# Reading a Minibinder Interface on a Thioesterase Family Protein

The target is a thioesterase family protein from Aquidulcibacter sp., and the sequence shown may be one domain of it.

Target sequence: MDILMRTAGPTPHEFAITALAEDIDFMGHVNNARYLNWIQAAVLDHWQVIAPAAEHAATRWIALRHDIRYLKPAYLGQKLTVAVQLLEVKGPRANYRSTVKRGAELISTIDSMWCALNASNLKPRRMSKALVKHLLSL

Starting binder, a minibinder: MPPVSLARARANGVEKYYLFFDGKTYSISSAVFENAEFFIESFPDGDEEEFRRFLSNFRLKEVN

In silico complex, binder last:
């Protein structure tokens, strides 16, 4: 089931973070909403790394939807790895599967839908077939 | 226009719903989430003015 549900795609892009005081709620653990800020940073970093230089200034990303499972809490000073994986692209939309890990320990999973926008006018940016093939082959 | 997105979060069988708008995070009901989802799913073809009018009908609770 799990193997048959996964399409071929690029290797997950890893983005290291450390939980900072601003991420911590009064209960001493990472505020659940802050995870989405980390995912956004990781997706943007992924785009910066994999996209051709011409696309960096032309494209802005907006998240449209997230589905998050919080499995374990995280705490101040912990080093975490956010891994984001582009699963598919349909027109201007991209679906990502993301994880947050502490070492080998899975902290959270996130399924997200994103939309590419033209940076100049913030309207949806359709990516060419060549660009999509490139992004999904990495 | 400020970025807008929705989130559904699950922990230990409990679901919570969030709206991200204009750099802020709001906790919302499932009813607000479902109605807002229509606007988000119709993006980019959705009506931005209609969406802002929709949001004006609810008191949004910011999450710290």
């Amino acid at each position: 089931m799990d193997i048959l549900m996964r399409t071929a795609g690029p290797t997950p892009h890893e983005f290291a973070i450390t939980a900072l005081a601003e991420d911590i709620d009064f209960m001493g653990h990472v505020n659940n909403a802050r995870y989405l800020n980390w995912i956004q940073a990781a997706v943007l970093d992924h785009w910066q790394v994999i996209a051709p230089a011409a696309e960096h200034a032309a494209t802005r990303w907006i998240a449209l939807r997230h589905d998050i499972r919080y499995l374990k809490p995280a705490y101040l000073g912990q080093k975490l790895t956010v891994a984001v994986q582009l699963l598919e692209v349909k027109g201007p939309r991209a679906n990502y599967r993301s994880t947050v890990k502490r070492g080998a320990e899975l902290i959270s999973t996130i399924d997200s839908m994103w939309c590419a926008l033209n940076a100049s006018n913030l309207k949806p940016r359709r990516m060419s077939k060549a660009l999509v093939k490139h992004l999904l082959s990495l | 226009m400020p970025p807008v997105s929705l989130a559904r979060a699950r922990a230990n069988g409990v679901e919570k719903y969030y709206l991200f708008f204009d750099g802020k995070t709001y906790s919302i009901s499932s009813a607000v989430f479902e109605n807002a989802e229509f606007f988000i799913e119709s993006f980019p073809d959705g009506d931005e003015e209609e969406f802002r009018r929709f949001l004006s009908n609810f008191r949004l609770k910011e999450v710290n």

The structures and effects described here are computed by a prediction model, not measured, and real binding may differ.

## Strand 1, helix 1 and the loop that follows

Q: The starting binder is the first running best. One mutant, A11G/F33L, trims Ala11 in the binder's strand 1 to glycine and swaps Phe33 in helix 1 for leucine. What happens to predicted affinity?

A: The mutant is predicted to be neutral, and the starting binder stays the running best. The model cannot place either version on the target with confidence, so there are no reliable contacts to explain the result.

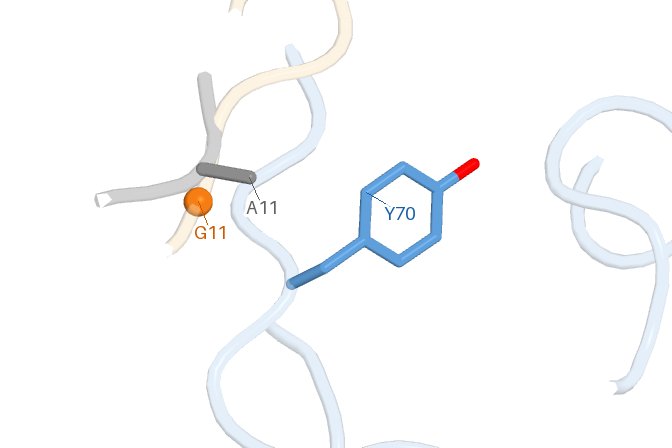
Close-up of A11G near target Tyr70, with the old side chain in gray, the new one in orange and the target's residue in blue. Dashes in these pictures mark polar contacts in a single prediction; a bond that most other predictions lack is treated as absent in the text.

Q: Next comes F43D/V63T. Phe43, in the loop after helix 1, becomes aspartate, and Val63, in the loop near the binder's C-terminus, becomes threonine. Does the mutant gain or lose?

A: It is predicted to be deleterious, so the running best is unchanged. Placement is again uncertain. Both changes replace a hydrophobic side chain with a polar or charged one, which may cost burial, but neither can be blamed alone.

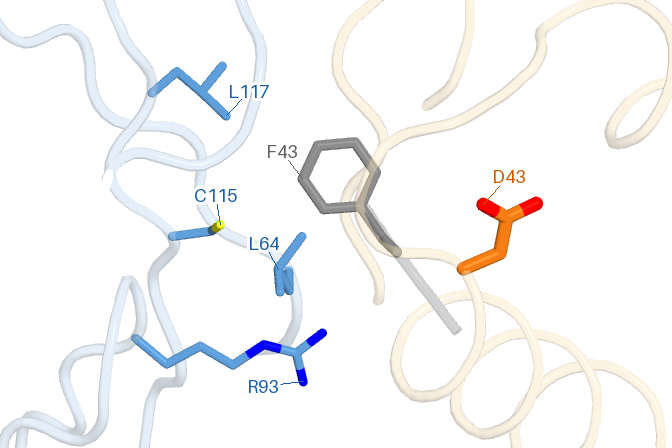
Close-up of F43D, with target Leu64, Arg93, Cys115 and Leu117.

Q: In A7P/P44V, one proline arrives and another leaves: Ala7 in strand 1 becomes proline, and Pro44 in the loop after helix 1 becomes valine. How does this mutant compare?

A: It is expected to reduce affinity, and it is not carried forward. Proline fits poorly within a strand, which may contribute, but without a confident placement the two changes cannot be separated.

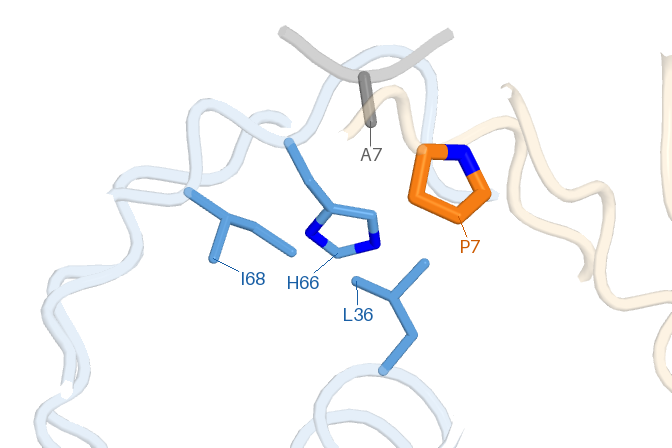
Close-up of A7P, with target Leu36, His66 and Ile68.

## Along strand 1

Q: Now a single change, R10Y, puts an aromatic ring in place of a positive charge in strand 1. What should we expect from it?

A: R10Y is predicted to be beneficial and becomes the running best. The binder now has a confident placement. Tyr10 pairs backbone to backbone with target Ile68 and Tyr70, and its side chain rests against target Arg69. Removing a positive charge beside that arginine probably helps.

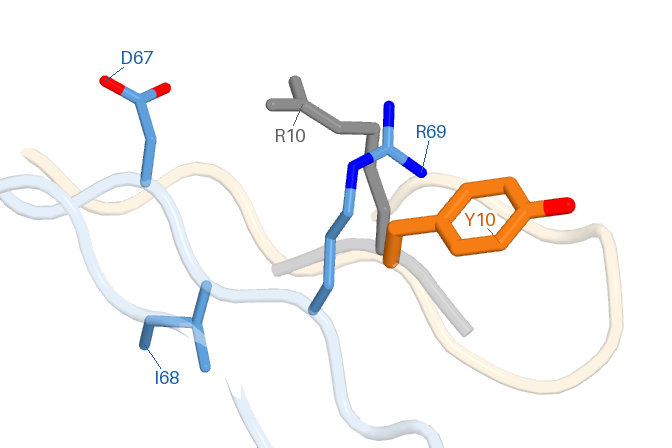
Close-up of R10Y, with target Asp67, Ile68 and Arg69.

Q: Further up the same strand, S5T/L6V adds a methyl group to the hydroxyl-bearing residue at position 5 and shortens the aliphatic one at position 6. Better, worse or level?

A: The mutant is expected to enhance affinity, and it is the new running best. Ser5 touches target Leu64; Thr5 touches both Ala63 and Leu64, and its side chain hydrogen-bonds to the backbone of Ala63. Position 6 keeps its backbone pairing with target Leu64 and His66, while Val6 also meets Arg65. Threonine's extra bulk and hydroxyl may help, though the changes are not tested apart.

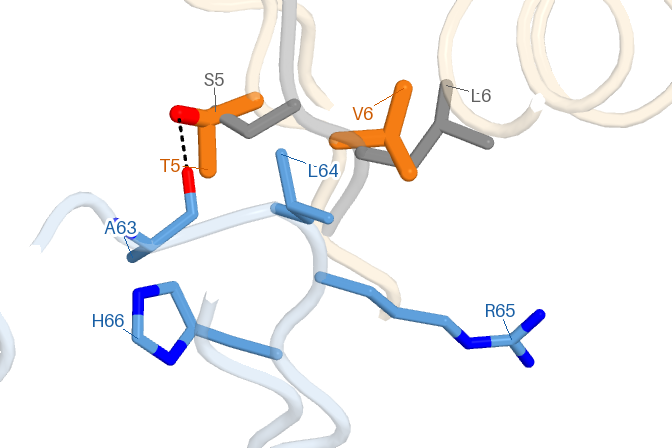
Close-up of S5T/L6V, with target Ala63, Leu64, Arg65 and His66.

Q: The mutant R8G/E37D strips the side chain from Arg8 in strand 1 and shortens the acidic Glu37 in helix 1. What is the effect?

A: It is predicted to be strongly deleterious, and the running best holds. There, Arg8 forms a salt bridge with target Asp67 and pairs through its backbone with His66 and Ile68, despite sitting near the like-charged Arg65. Glu37 forms a salt bridge with that same Arg65. The mutant has no confident placement. Glycine cannot supply the positive charge that Asp67 favors, a likely part of the loss.

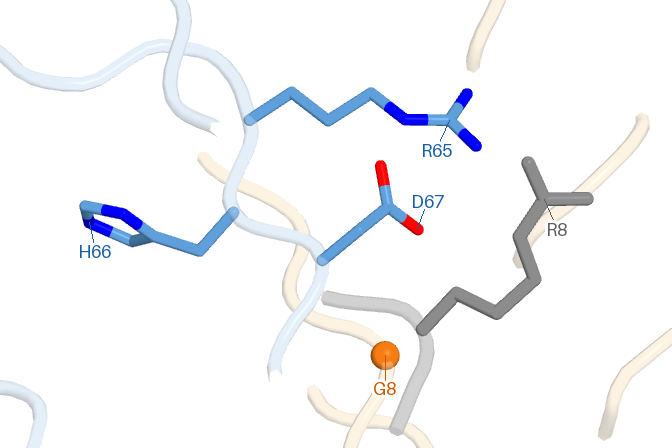
Close-up of R8G, with target Arg65, His66 and Asp67.

Q: T5P/A7I makes two more changes in strand 1, a proline at position 5 and a larger aliphatic residue at position 7. Where does this mutant land?

A: It is predicted to be strongly deleterious and is set aside. In the running best, Thr5 hydrogen-bonds to the backbone of target Ala63 and touches Ala63 and Leu64, whereas Ala7 makes only slight contact with His66. Confident placement disappears in the mutant. Proline has no hydroxyl to replace threonine's hydrogen bond, which may matter, but the share owed to A7I is unknown.

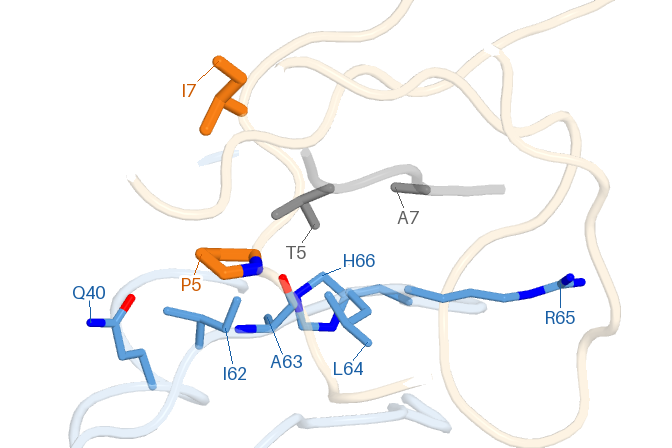
Close-up of T5P/A7I, laid onto the earlier design's placement, with target Ala63, Leu64 and His66 among the residues drawn.

Q: A11P changes just one residue, toward the far end of strand 1. How does the binder respond?

A: Affinity is expected to fall sharply, so the running best remains. Ala11 rests against target Tyr70, and with Pro11 the model no longer finds a confident placement. As this is a single change, the loss belongs to it; proline's rigidity is a plausible reason.

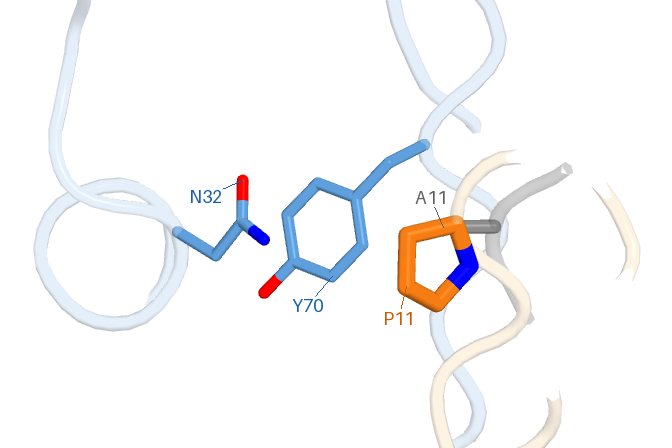
Close-up of A11P, with target Asn32 and Tyr70.

## Helix 1, its loop and the start of strand 1

Q: E37D/F43Y shortens an acidic side chain in helix 1 and adds a hydroxyl to the aromatic ring in the following loop. What is the verdict?

A: The mutant is predicted to be beneficial and becomes the running best. Asp37 keeps the salt bridge with target Arg65, and Tyr43 keeps phenylalanine's contacts with Ile62, Leu64 and Leu117. The neighboring Pro44 now also reaches Leu117. Tyrosine probably works here because it keeps the aromatic surface, though the gain cannot be assigned to either change.

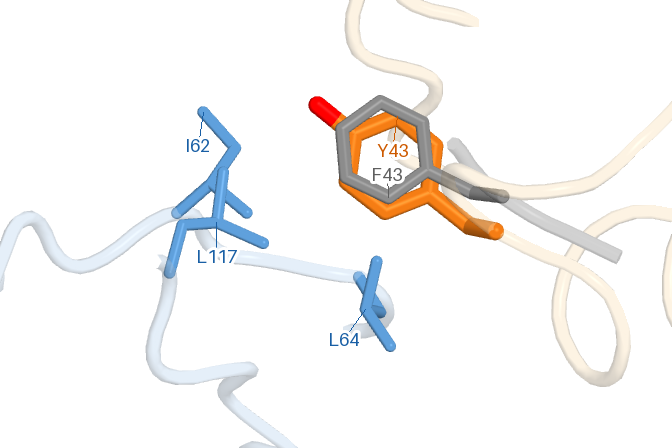
Close-up of F43Y, with target Ile62, Leu64 and Leu117.

Q: At the very start of strand 1, V4P swaps valine for proline. Does the position care?

A: The change is predicted to be neutral, so the running best is kept. Val4 only grazes target Ala63 and Leu64, and Pro4 only grazes Leu64. Elsewhere, Pro2 gains contact with Ile62 while Tyr43 and Pro44 lose some of theirs. With so little contact at position 4, there may be little to lose.

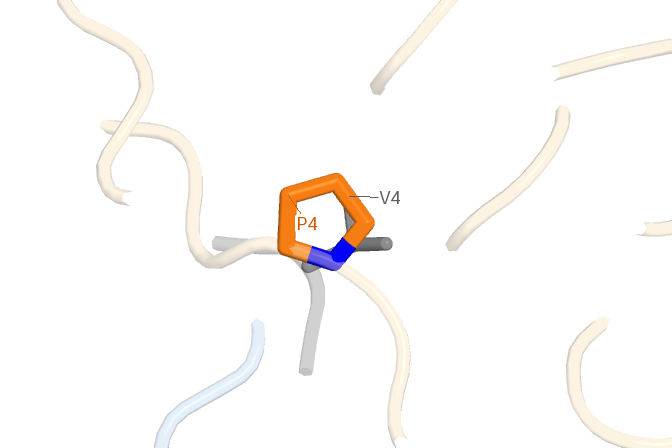
Close-up of V4P, where no target residue is near enough to be drawn.

Q: A9Q/Y10F lengthens and polarizes position 9 while removing the hydroxyl from Tyr10. What does this pair do?

A: It is expected to reduce affinity, and the running best stands. Gln9 actually gains a hydrogen bond to target Tyr70 and contact with Ile68, and Phe10 keeps the backbone pairing and the contact with Arg69. The listed contacts therefore do not explain the loss. Losing tyrosine's polar hydroxyl is one possibility.

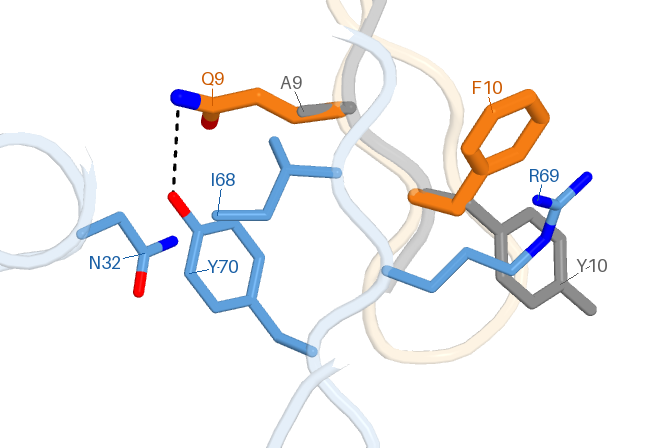
Close-up of A9Q/Y10F, with target Asn32, Ile68, Arg69 and Tyr70.

## Arg8, the end of helix 1 and the nearby loop

Q: The mutant R8W/S42Q puts a large aromatic residue at position 8 and a longer polar one at position 42, near the end of helix 1. What follows?

A: It is predicted to be strongly deleterious, leaving the running best in place. Confident placement is lost, and with it Arg8's salt bridge to target Asp67 and its backbone pairing with His66 and Ile68. Ser42 has no steady contact to lose. Tryptophan's lack of charge is a likely problem beside Asp67.

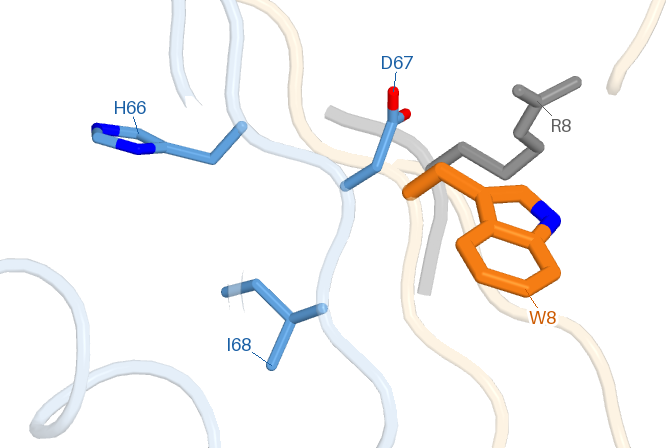
Close-up of R8W, with target His66, Asp67 and Ile68.

Q: E41Y replaces an acid with an aromatic ring near the end of helix 1. Does the ring pay its way?

A: The change is predicted to be deleterious and is not kept. The backbone of residue 41 still hydrogen-bonds to target Arg93, and Tyr41 adds contacts with Arg93 and Met113. More contact does not mean a better prediction here; losing a negative charge near Arg93 may outweigh it.

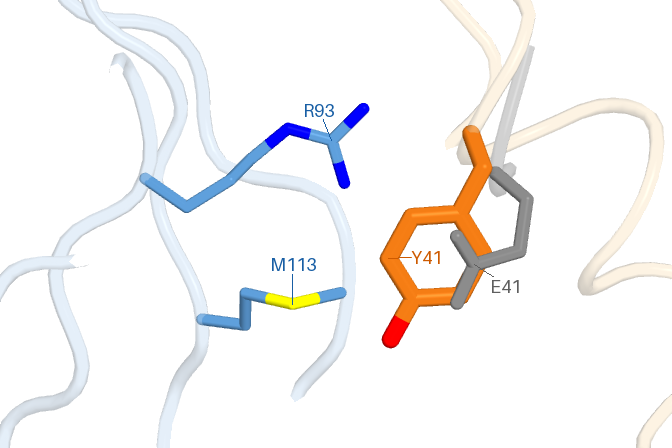
Close-up of E41Y, with target Arg93 and Met113.

Q: R8E/E41Q reverses the charge at position 8 and neutralizes the one at position 41. What becomes of the interface?

A: The mutant is expected to reduce affinity greatly, and the running best survives. No confident placement remains. Glu8 would set a negative charge near target Asp67, where like charges repel, so this is a probable contributor. The effect of E41Q is not isolated.

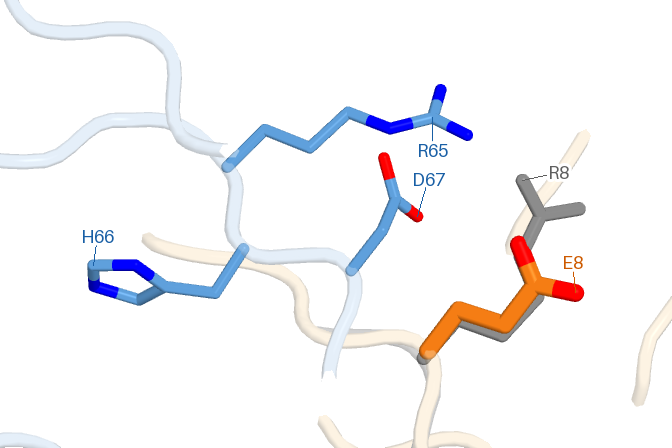
Close-up of R8E, with target Arg65, His66 and Asp67.

Q: G46S adds a small polar side chain in the loop after helix 1. Can it matter?

A: It is predicted to be beneficial and becomes the running best. Neither Gly46 nor Ser46 has steady contact with the target, so the contacts offer no explanation.

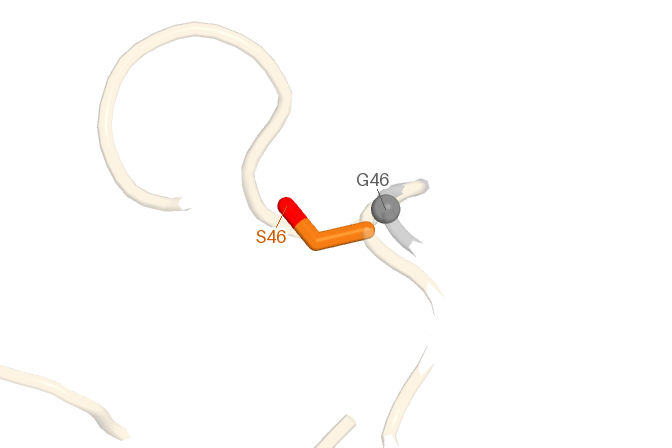
Close-up of G46S, where no target residue is near enough to be drawn.

## Strand 1 again, with helices 1 and 2

Q: V6Y/A7V/R53K enlarges two neighbors in strand 1 and exchanges one positive residue for another in helix 2. How does the triple mutant fare?

A: It is expected to enhance affinity, and it takes over as the running best. Tyr6 retains the backbone pairing with target Leu64 and His66 but gives up Val6's contact with Arg65. Val7 replaces a slight touch on His66 with fuller contact on Leu36 and His66, while position 53 has no steady contact either way. The salt bridge from Asp37 to Arg65 is lost. Valine's added hydrophobic surface may help, but the three changes are not separated.

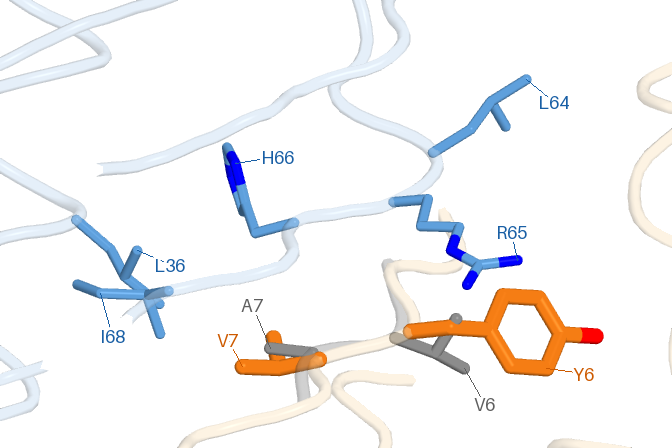
Close-up of V6Y/A7V, with target Leu36, Leu64, Arg65, His66 and Ile68.

Q: R8W/F33M returns to position 8 with tryptophan and trades an aromatic residue in helix 1 for a flexible one. What is the outcome?

A: The mutant is predicted to be strongly deleterious, so the running best is retained. Trp8 keeps the backbone pairing with target His66 and Ile68 and touches Asp67 and Arg69, but the salt bridge to Asp67 is gone. Met33 only brushes Arg65, where Phe33 rests firmly. Contacts from Glu41 and Tyr43 are lost too. The missing charge at position 8 is a likely factor, though F33M may add to the damage.

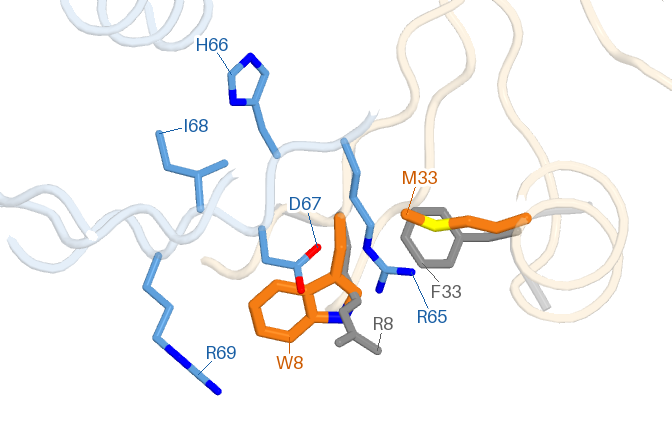
Close-up of R8W/F33M, with target Arg65, His66, Asp67, Ile68 and Arg69.

The overall best is therefore V6Y/A7V/R53K, built on the changes carried forward before it, and its predicted affinity is far better than the starting binder's.

Final binder: MPPVTYVRAYANGVEKYYLFFDGKTYSISSAVFENADFFIESYPDSDEEEFRKFLSNFRLKEVN

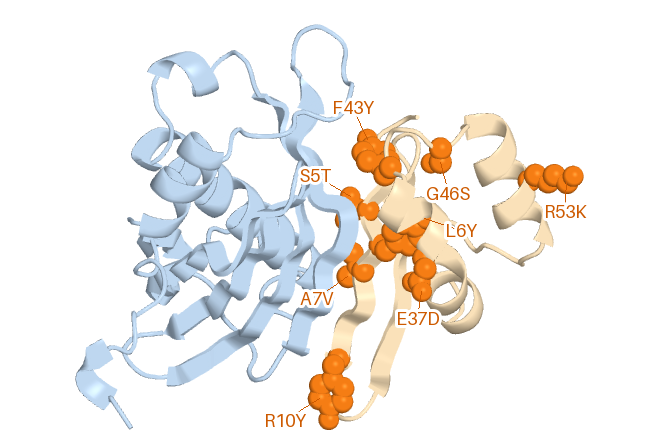
The whole final complex, with the target in pale blue, the binder in pale orange and the side chains that differ from the start as orange spheres.

## What this target wants from a binder

The predictions favor a binder strand that pairs with the target's stretch from Leu64 to Tyr70. Binder positions 6, 8 and 10 carry that backbone pairing. Position 6 accepts leucine, valine or tyrosine, so its side chain seems less critical.

Position 8 wants arginine, whose positive charge suits target Asp67. Glycine, glutamate and tryptophan all come with large predicted losses, though always alongside another change. At position 10, tyrosine is favored over arginine; phenylalanine appears only in a losing pair.

Threonine suits position 5, where its side chain hydrogen-bonds to the backbone of Ala63. Position 7 seems to favor a modest hydrophobic residue such as valine, which reaches Leu36 and His66. Small alanine fits at position 11, against Tyr70. Proline is best avoided at position 11 and probably at 5 and 7, yet it is tolerated at position 4.

Beyond the strand, position 43 favors an aromatic residue against Ile62 and Leu64, and aspartate there is a poor bet. Position 41 favors glutamate near Arg93 over tyrosine, even though tyrosine makes more contact. Finally, G46S is a reminder that a predicted gain can come from a residue that never steadily touches the target.